# Refining a nanobody against universal stress protein UspA

The target is UspA from Youngiibacter: MYKKILVATDGSDYSKRAFEVALEMAKRFQSELEILHVIQDYMKGESNVEVRITKEQVEAVSKEIMERTKGEADTGEISITTKTAFGYPASVIIEEANFGFDLVVMGTKGHGPWGGAIMGSVTQRVAGATVCPVLVVK

The starting binder is a nanobody (VHH): EVQLVESGGGLVQAGGSLRLFCAASGFTFSDYSMAWLRQAPGKRREWVALILKWGTKIYADSVKDRFTISRDNAKNTVSLQMNSLKPEDTAIYFCARIRRIVYDLWGQGTQVTVSS

In silico complex, binder last:
Amino acid sequence: MYKKILVATDGSDYSKRAFEVALEMAKRFQSELEILHVIQDYMKGESNVEVRITKEQVEAVSKEIMERTKGEADTGEISITTKTAFGYPASVIIEEANFGFDLVVMGTKGHGPWGGAIMGSVTQRVAGATVCPVLVVK
Amino acid sequence: EVQLVESGGGLVQAGGSLRLFCAASGFTFSDYSMAWLRQAPGKRREWVALILKWGTKIYADSVKDRFTISRDNAKNTVSLQMNSLKPEDTAIYFCARIRRIVYDLWGQGTQVTVSS
Repeated sequence: MYKKILVATDGSDYSKRAFEVALEMAKRFQSELEILHVIQDYMKGESNVEVRITKEQVEAVSKEIMERTKGEADTGEISITTKTAFGYPASVIIEEANFGFDLVVMGTKGHGPWGGAIMGSVTQRVAGATVCPVLVVK
Repeated sequence: EVQLVESGGGLVQAGGSLRLFCAASGFTFSDYSMAWLRQAPGKRREWVALILKWGTKIYADSVKDRFTISRDNAKNTVSLQMNSLKPEDTAIYFCARIRRIVYDLWGQGTQVTVSS
């Protein structure tokens, strides 16, 4: 029985499909659902704080990513929480999942030039390191 | 060469409209989120609008409902439709590329002047 389900999102169509699958499972198992968006805290410009997106802008973007992930899906009575975190995506997802989650649901990344899904490095690292099952959605 | 070039600035009366354009070259435009910022004389550069690479649009409160950001990935352009312009919108407007959470590429800017 899956009581708590973690869905990782970057706002992509892959993440939206992952959310839809996770939502269907949550309805069937009466699960709580958390949508996690990880912002990679990468500092490339060292010159000037004015050239960074502000914390307020980052939060606004994350809110829009959460809304894009949910789309027009009917969430029903499911308890859905959202969480924005900073760090390296795989590390943050692993850490969150190991705190009481029963399932991680993630989208796949990348396609070969001839079609077909290629599992992304974030998804591979999460699947290899979490203590709970990881469901990868194409 | 990697660059952004703004155009469409000018003088307009209060209440009027302008459309700004930003032409991008030298990089894969569709991979990047883009922004418009502005700087009035003697003021800090401030954010106006963002458009994510997949099209989600986010606005500063001061321009919400008056300005619309758009992108055309086929033409490698970002535009800013500015309606109901006020004298306080007078500024140099800059197009910028966002890489992660940094504005890492800027245009030269285009002047917008709103007269009363």

Residues are numbered sequentially along each chain, not by an antibody scheme. All structures and binding outcomes here come from computational prediction, not from measurement.

The starting nanobody relies mainly on two of its variable loops. In CDR2, binder L52, W54, T56 and I58 lie against a target helix bearing A60, V61, E64 and R68. In CDR3, binder I98, I101 and Y103 meet the target loop from V51 to I53, while binder R100 rests on target Y42. From the binder's framework, W47 touches target Q57 and W106 touches target V51.

## CDR3 and the target loop around I53

Step 1 is Y103->W. The binder's tyrosine lies against target V51, R52 and I53, with a backbone hydrogen bond to V51 and a further hydrogen bond to Q57. Against the starting design, the predicted verdict is detrimental. The variant cannot be placed reliably on the target, so its contacts are unknown, but the larger indole ring may not fit where the tyrosine does. Y103 stays.

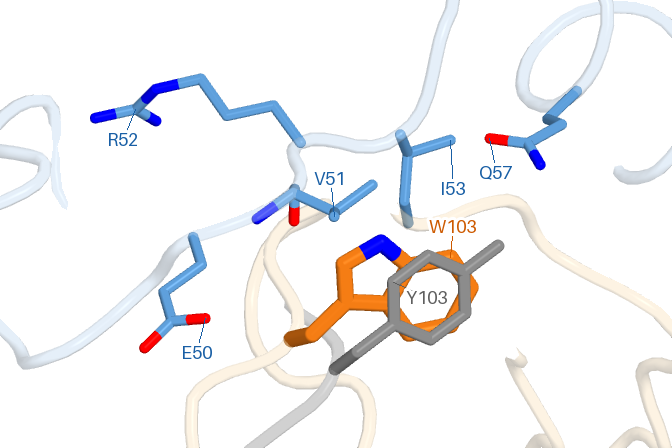
Y103->W, with the old side chain in gray, the new one in orange, and target E50, V51, R52, I53 and Q57 in blue. Only one of the repeated predictions is pictured each time, with dashes for its possible hydrogen bonds; the discussion ignores those that don't recur across predictions.

For step 2, consider I98->S, which replaces a binder side chain resting on target I53. Relative to the starting design, predicted affinity is lowered, and no dependable bound structure emerges. Serine is small and polar, so it probably gives up the hydrophobic contact between the two isoleucines. The change is dropped.

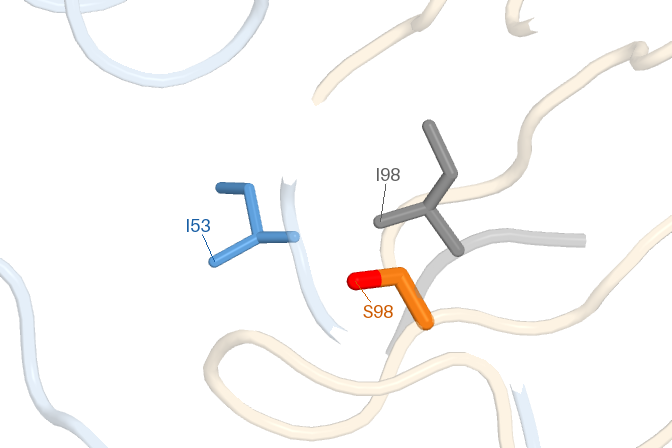
I98->S beside target I53.

Step 3, I98->W, puts a large aromatic residue at the same contact with target I53. With this change, the binder is expected to bind less tightly, and its placement is again uncertain. Taken with the serine result, this suggests a space suited to a medium-sized aliphatic side chain. The starting sequence remains the best design so far.

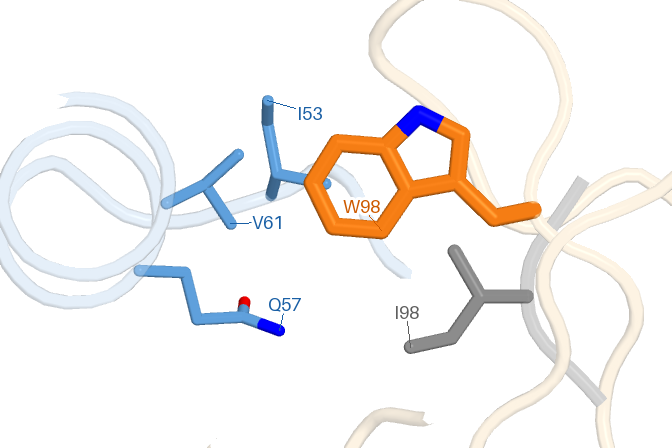
I98->W with target I53, Q57 and V61.

## Positions around the target's loops and helix

Step 4 is K53->N in CDR2, where the binder's lysine has no lasting contact with the target. The computed verdict is strongly beneficial. The asparagine forms hydrogen bonds to the backbone of target H111 and G112. Nearby, binder D31 gains target H111 and binder L52 gains target E64 and P113, although binder I58 loses E64.

A short amide can both donate and accept hydrogen bonds, which makes it a good partner for exposed backbone. Here it probably anchors the target loop against the neighbouring binder residues. N53 is carried forward.

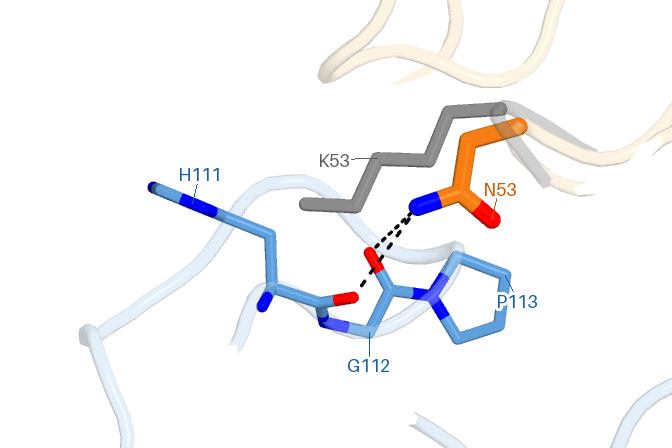
K53->N with target H111, G112 and P113.

For step 5, consider R100->Y. In the best design so far, the binder's arginine touches target Q40, D41 and Y42, and its backbone hydrogen-bonds to that of target W114. Predicted affinity is neither clearly raised nor lowered. Tyrosine keeps the backbone bond and trades target D41 for G116. Elsewhere, binder I101 loses target I39, and binder D104 loses a hydrogen bond to target Y42. The backbone may matter more than the side chain at position 100. The change is not kept.

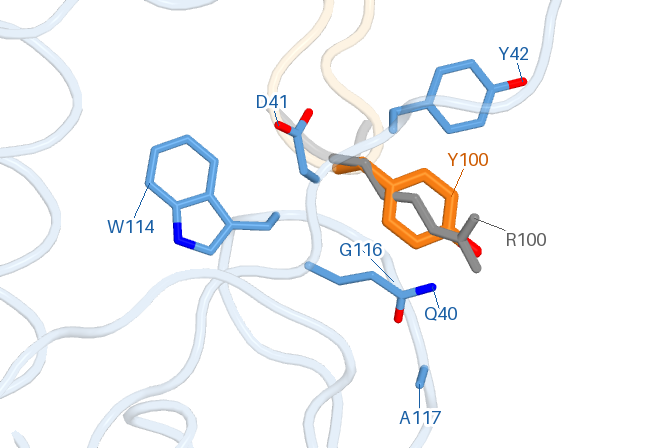
R100->Y among target Q40, D41, Y42, W114 and G116.

Step 6 is I58->L, at a binder residue that sits on A60 and V61 of the target helix. With leucine, the binder is expected to bind more tightly. Yet the new side chain only grazes those residues. Binder L52 also loses target E64, binder R99 loses target Y42, and binder Y103 loses its hydrogen bond to target Q57. The contacts do not explain the gain. L58 joins N53 in the best design so far.

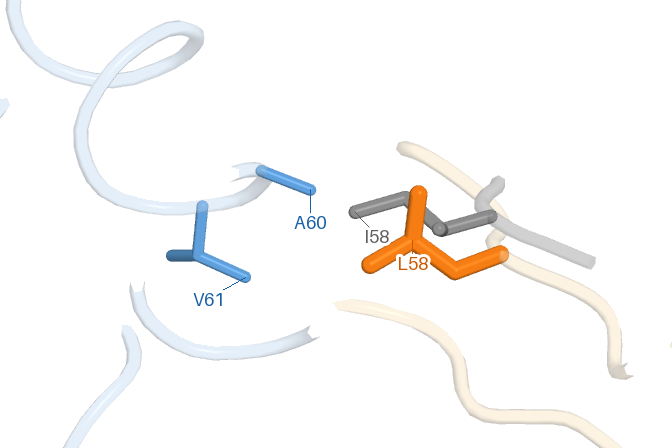
I58->L beside target A60 and V61.

Step 7 makes the reverse swap nearby, L52->I, where the binder's leucine lies against target V61 and P113. The prediction rates this variant as detrimental. Isoleucine keeps both partners and adds target E64, so no lost contact accounts for the result. Its branch next to the backbone may fit less comfortably between the target's helix and loop. L52 stays.

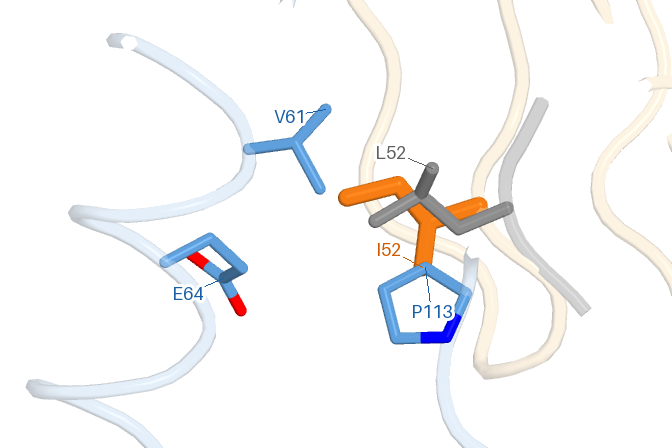
L52->I with target V61, E64 and P113.

For step 8, consider D31->T in CDR1, where the binder's aspartate leans on target H111. Relative to the best design so far, modelled affinity is about the same. Threonine touches H111 too, and binder R45 picks up target V51. The negative charge therefore seems unnecessary for this contact, but the change is not adopted.

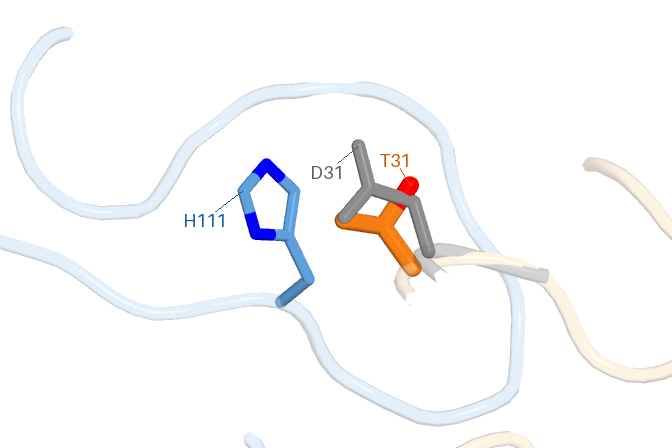
D31->T beside target H111.

## CDR2 and CDR3 across the site

Step 9 combines L52->Y, N53->W and I98->V. Binder L52 touches target V61 and P113, binder N53 bonds to the backbone of target H111 and G112, and binder I98 touches target I53 and W114. With these changes, the binder is expected to bind far less tightly. No reliable complex is predicted. Losing the asparagine amide and crowding two aromatic residues into CDR2 are plausible causes, although this step cannot separate the three changes. The combination is discarded.

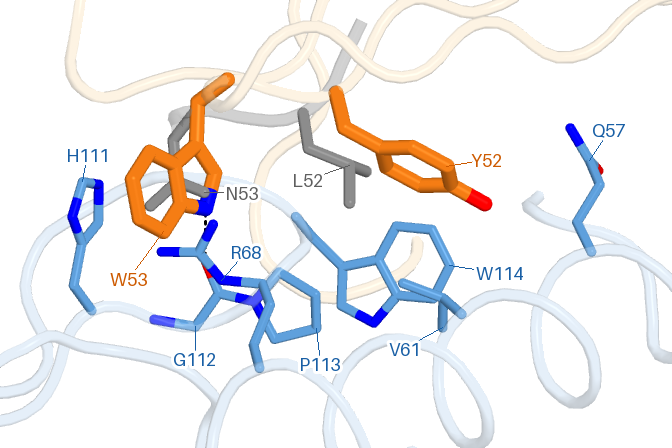
N53->W and L52->Y with target V61, R68, H111, G112, P113 and W114.

Step 10 is R100->A. The binder's arginine now touches target Q40 and retains its backbone bond to target W114. The predicted verdict is inconsequential. Alanine preserves that bond and touches target Y42 in place of Q40, while binder R45 gains target V51. Since arginine, tyrosine and alanine fare alike, this position probably contributes mostly through its main chain. The best design so far is unchanged.

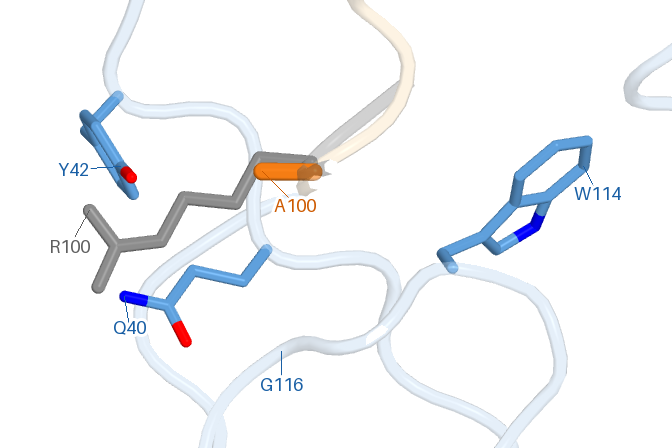
R100->A with target Q40, Y42, W114 and G116.

For step 11, consider Y103->F, which removes only the hydroxyl from the binder ring lying on target V51, R52 and I53. Predicted affinity is sharply lowered. Phenylalanine touches the same residues, but binder I101 loses both its packing and its backbone hydrogen bond with target I53.

The hydroxyl has no steady hydrogen bond to the target at this stage, so its role may be indirect, perhaps holding CDR3 in a shape that pairs with the target loop. Neither aromatic substitute matches tyrosine, and Y103 stays.

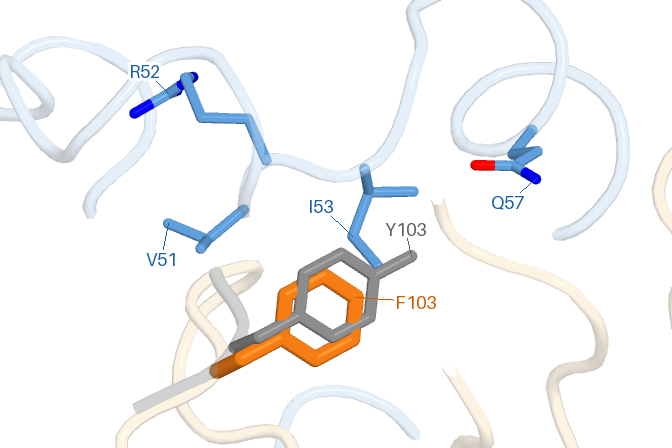
Y103->F with target V51, R52, I53 and Q57.

Step 12 is R99->P, at a binder residue that only brushes target W114. With proline, the binder is expected to bind much less tightly, and it has no trustworthy position on the target. So light a contact is unlikely to explain so large a loss. Proline restricts backbone angles and removes an amide hydrogen, which may distort CDR3. R99 is retained.

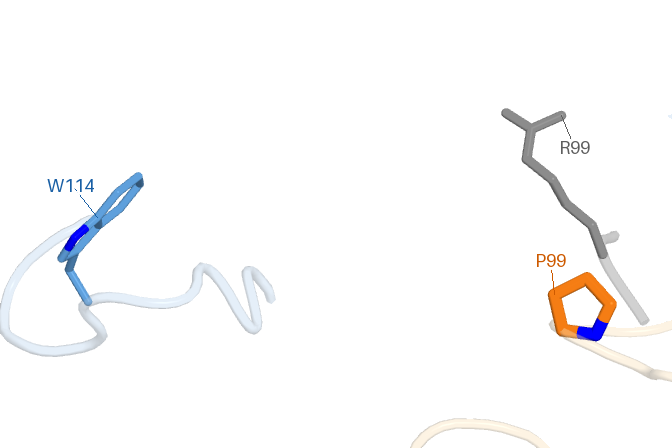
R99->P beside target W114.

Step 13, L58->V, shortens the binder side chain that skims target A60 and V61. The computed verdict is detrimental. Valine makes no persistent contact with the target, probably because it is too short to reach the helix. Leucine also outperforms isoleucine here, so branching farther from the backbone may help. L58 stays.

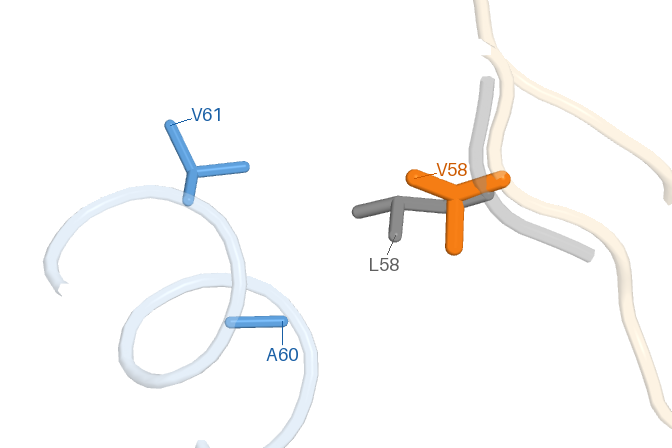
L58->V with target A60 and V61.

For step 14, consider I98->V, R100->G and I101->L together. Binder I98 touches target I53 and W114, while binder R100 touches target Q40 and bonds to the W114 backbone. Binder I101 sits among target I39, D41, I53 and W114, with a backbone bond to I53. Relative to the best design so far, predicted affinity is raised.

Both backbone bonds survive. Binder V98 keeps only target I53, binder L101 exchanges target W114 for F86, and binder R99 regains target Y42. Leucine may fit the largely hydrophobic patch better, and glycine may let the loop relax, but no single change can be credited. All three are carried forward.

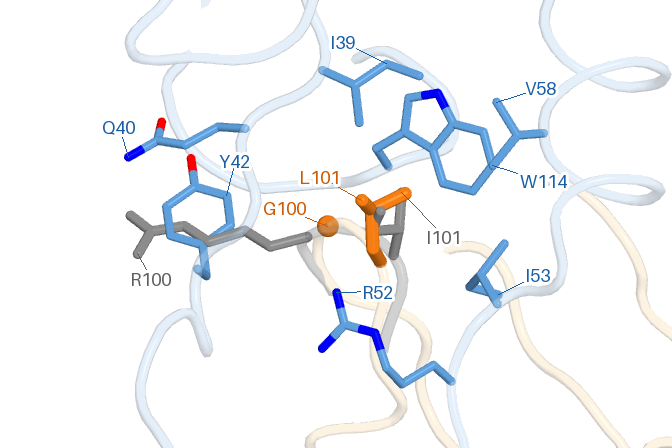
I101->L and R100->G among target I39, Q40, Y42, I53 and W114.

Step 15 is W54->Q. The binder's tryptophan spans target G11, the helix residues E64, I65 and R68, and P113. The prediction finds this variant strongly detrimental. Glutamine holds only G11 and R68, and binder T56 loses its hydrogen bond to target E64. New contacts from binder L58 to target V61 and binder L101 to target W114 do not compensate. The broad indole likely bridges the helix and adjoining loops in a way that a slim polar side chain cannot. W54 stays.

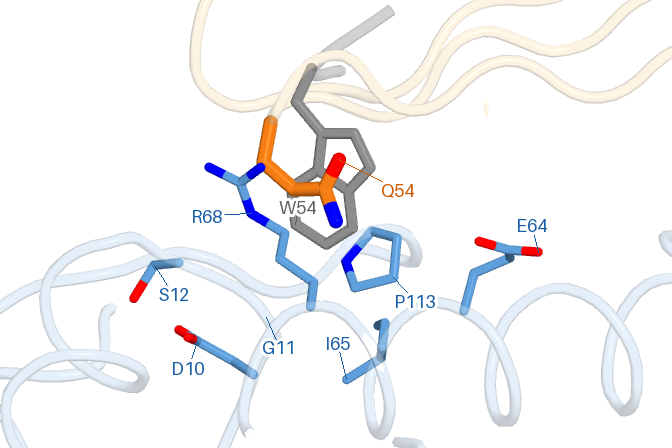
W54->Q with target G11, E64, I65, R68 and P113.

For step 16, consider L52->I, L58->Q and L101->V. Binder L52 touches target V61 and P113, and binder L58 grazes target A60 and V61. Binder L101 meets target I39, D41, I53 and F86 and bonds to the I53 backbone. Modelled affinity is greatly lowered.

Binder I52 loses target V61, and binder Q58 only skims target Q57, A60 and V61. Binder V101 keeps the backbone bond but no longer nestles against target I39 or I53. Thinner hydrophobic packing is a likely cause. L52->I is unfavorable alone in step 7, but the shares of the other two changes are unknown. None is kept.

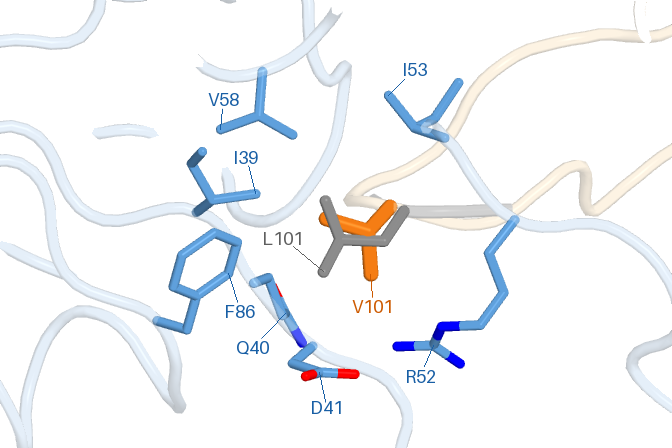
L101->V among target I39, D41, I53 and F86.

## The whole interface

The best design overall comes from step 14 and is predicted to bind far more tightly than the starting nanobody. It carries K53->N, I58->L, I98->V, R100->G and I101->L.

Its sequence is: EVQLVESGGGLVQAGGSLRLFCAASGFTFSDYSMAWLRQAPGKRREWVALILNWGTKLYADSVKDRFTISRDNAKNTVSLQMNSLKPEDTAIYFCARVRGLVYDLWGQGTQVTVSS

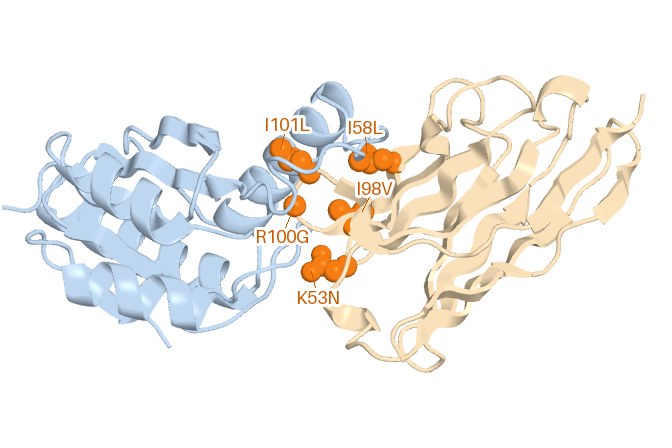
The final complex, with the target in pale blue, the binder in pale orange, and the side chains that differ from the start as orange spheres.

In CDR2, the predictions favor a binder that engages both the target helix and the target loop from H111 to P113. That means asparagine at binder position 53 to bond with the loop's backbone, and tryptophan at 54 to cover the surface between helix and loops. Leucine is preferred at 52 and 58, where even its isomer isoleucine does less well.

In CDR3, they favor backbone hydrogen bonds to target I53 and W114, supported by closely fitting side chains. Binder position 103 calls for tyrosine, and 98 for a medium-sized aliphatic residue such as isoleucine or valine. Position 101 suits leucine or isoleucine, long enough to reach target I39 and I53. Binder positions 100 and, in CDR1, 31 tolerate the substitutions tried, and the advantage of V98, G100 and L101 is supported only as a set.

The predictions argue against proline at binder position 99, small polar or bulky residues at 98, other aromatics at 103, shorter side chains at 54 or 58, and probably large rings at 52 and 53 together.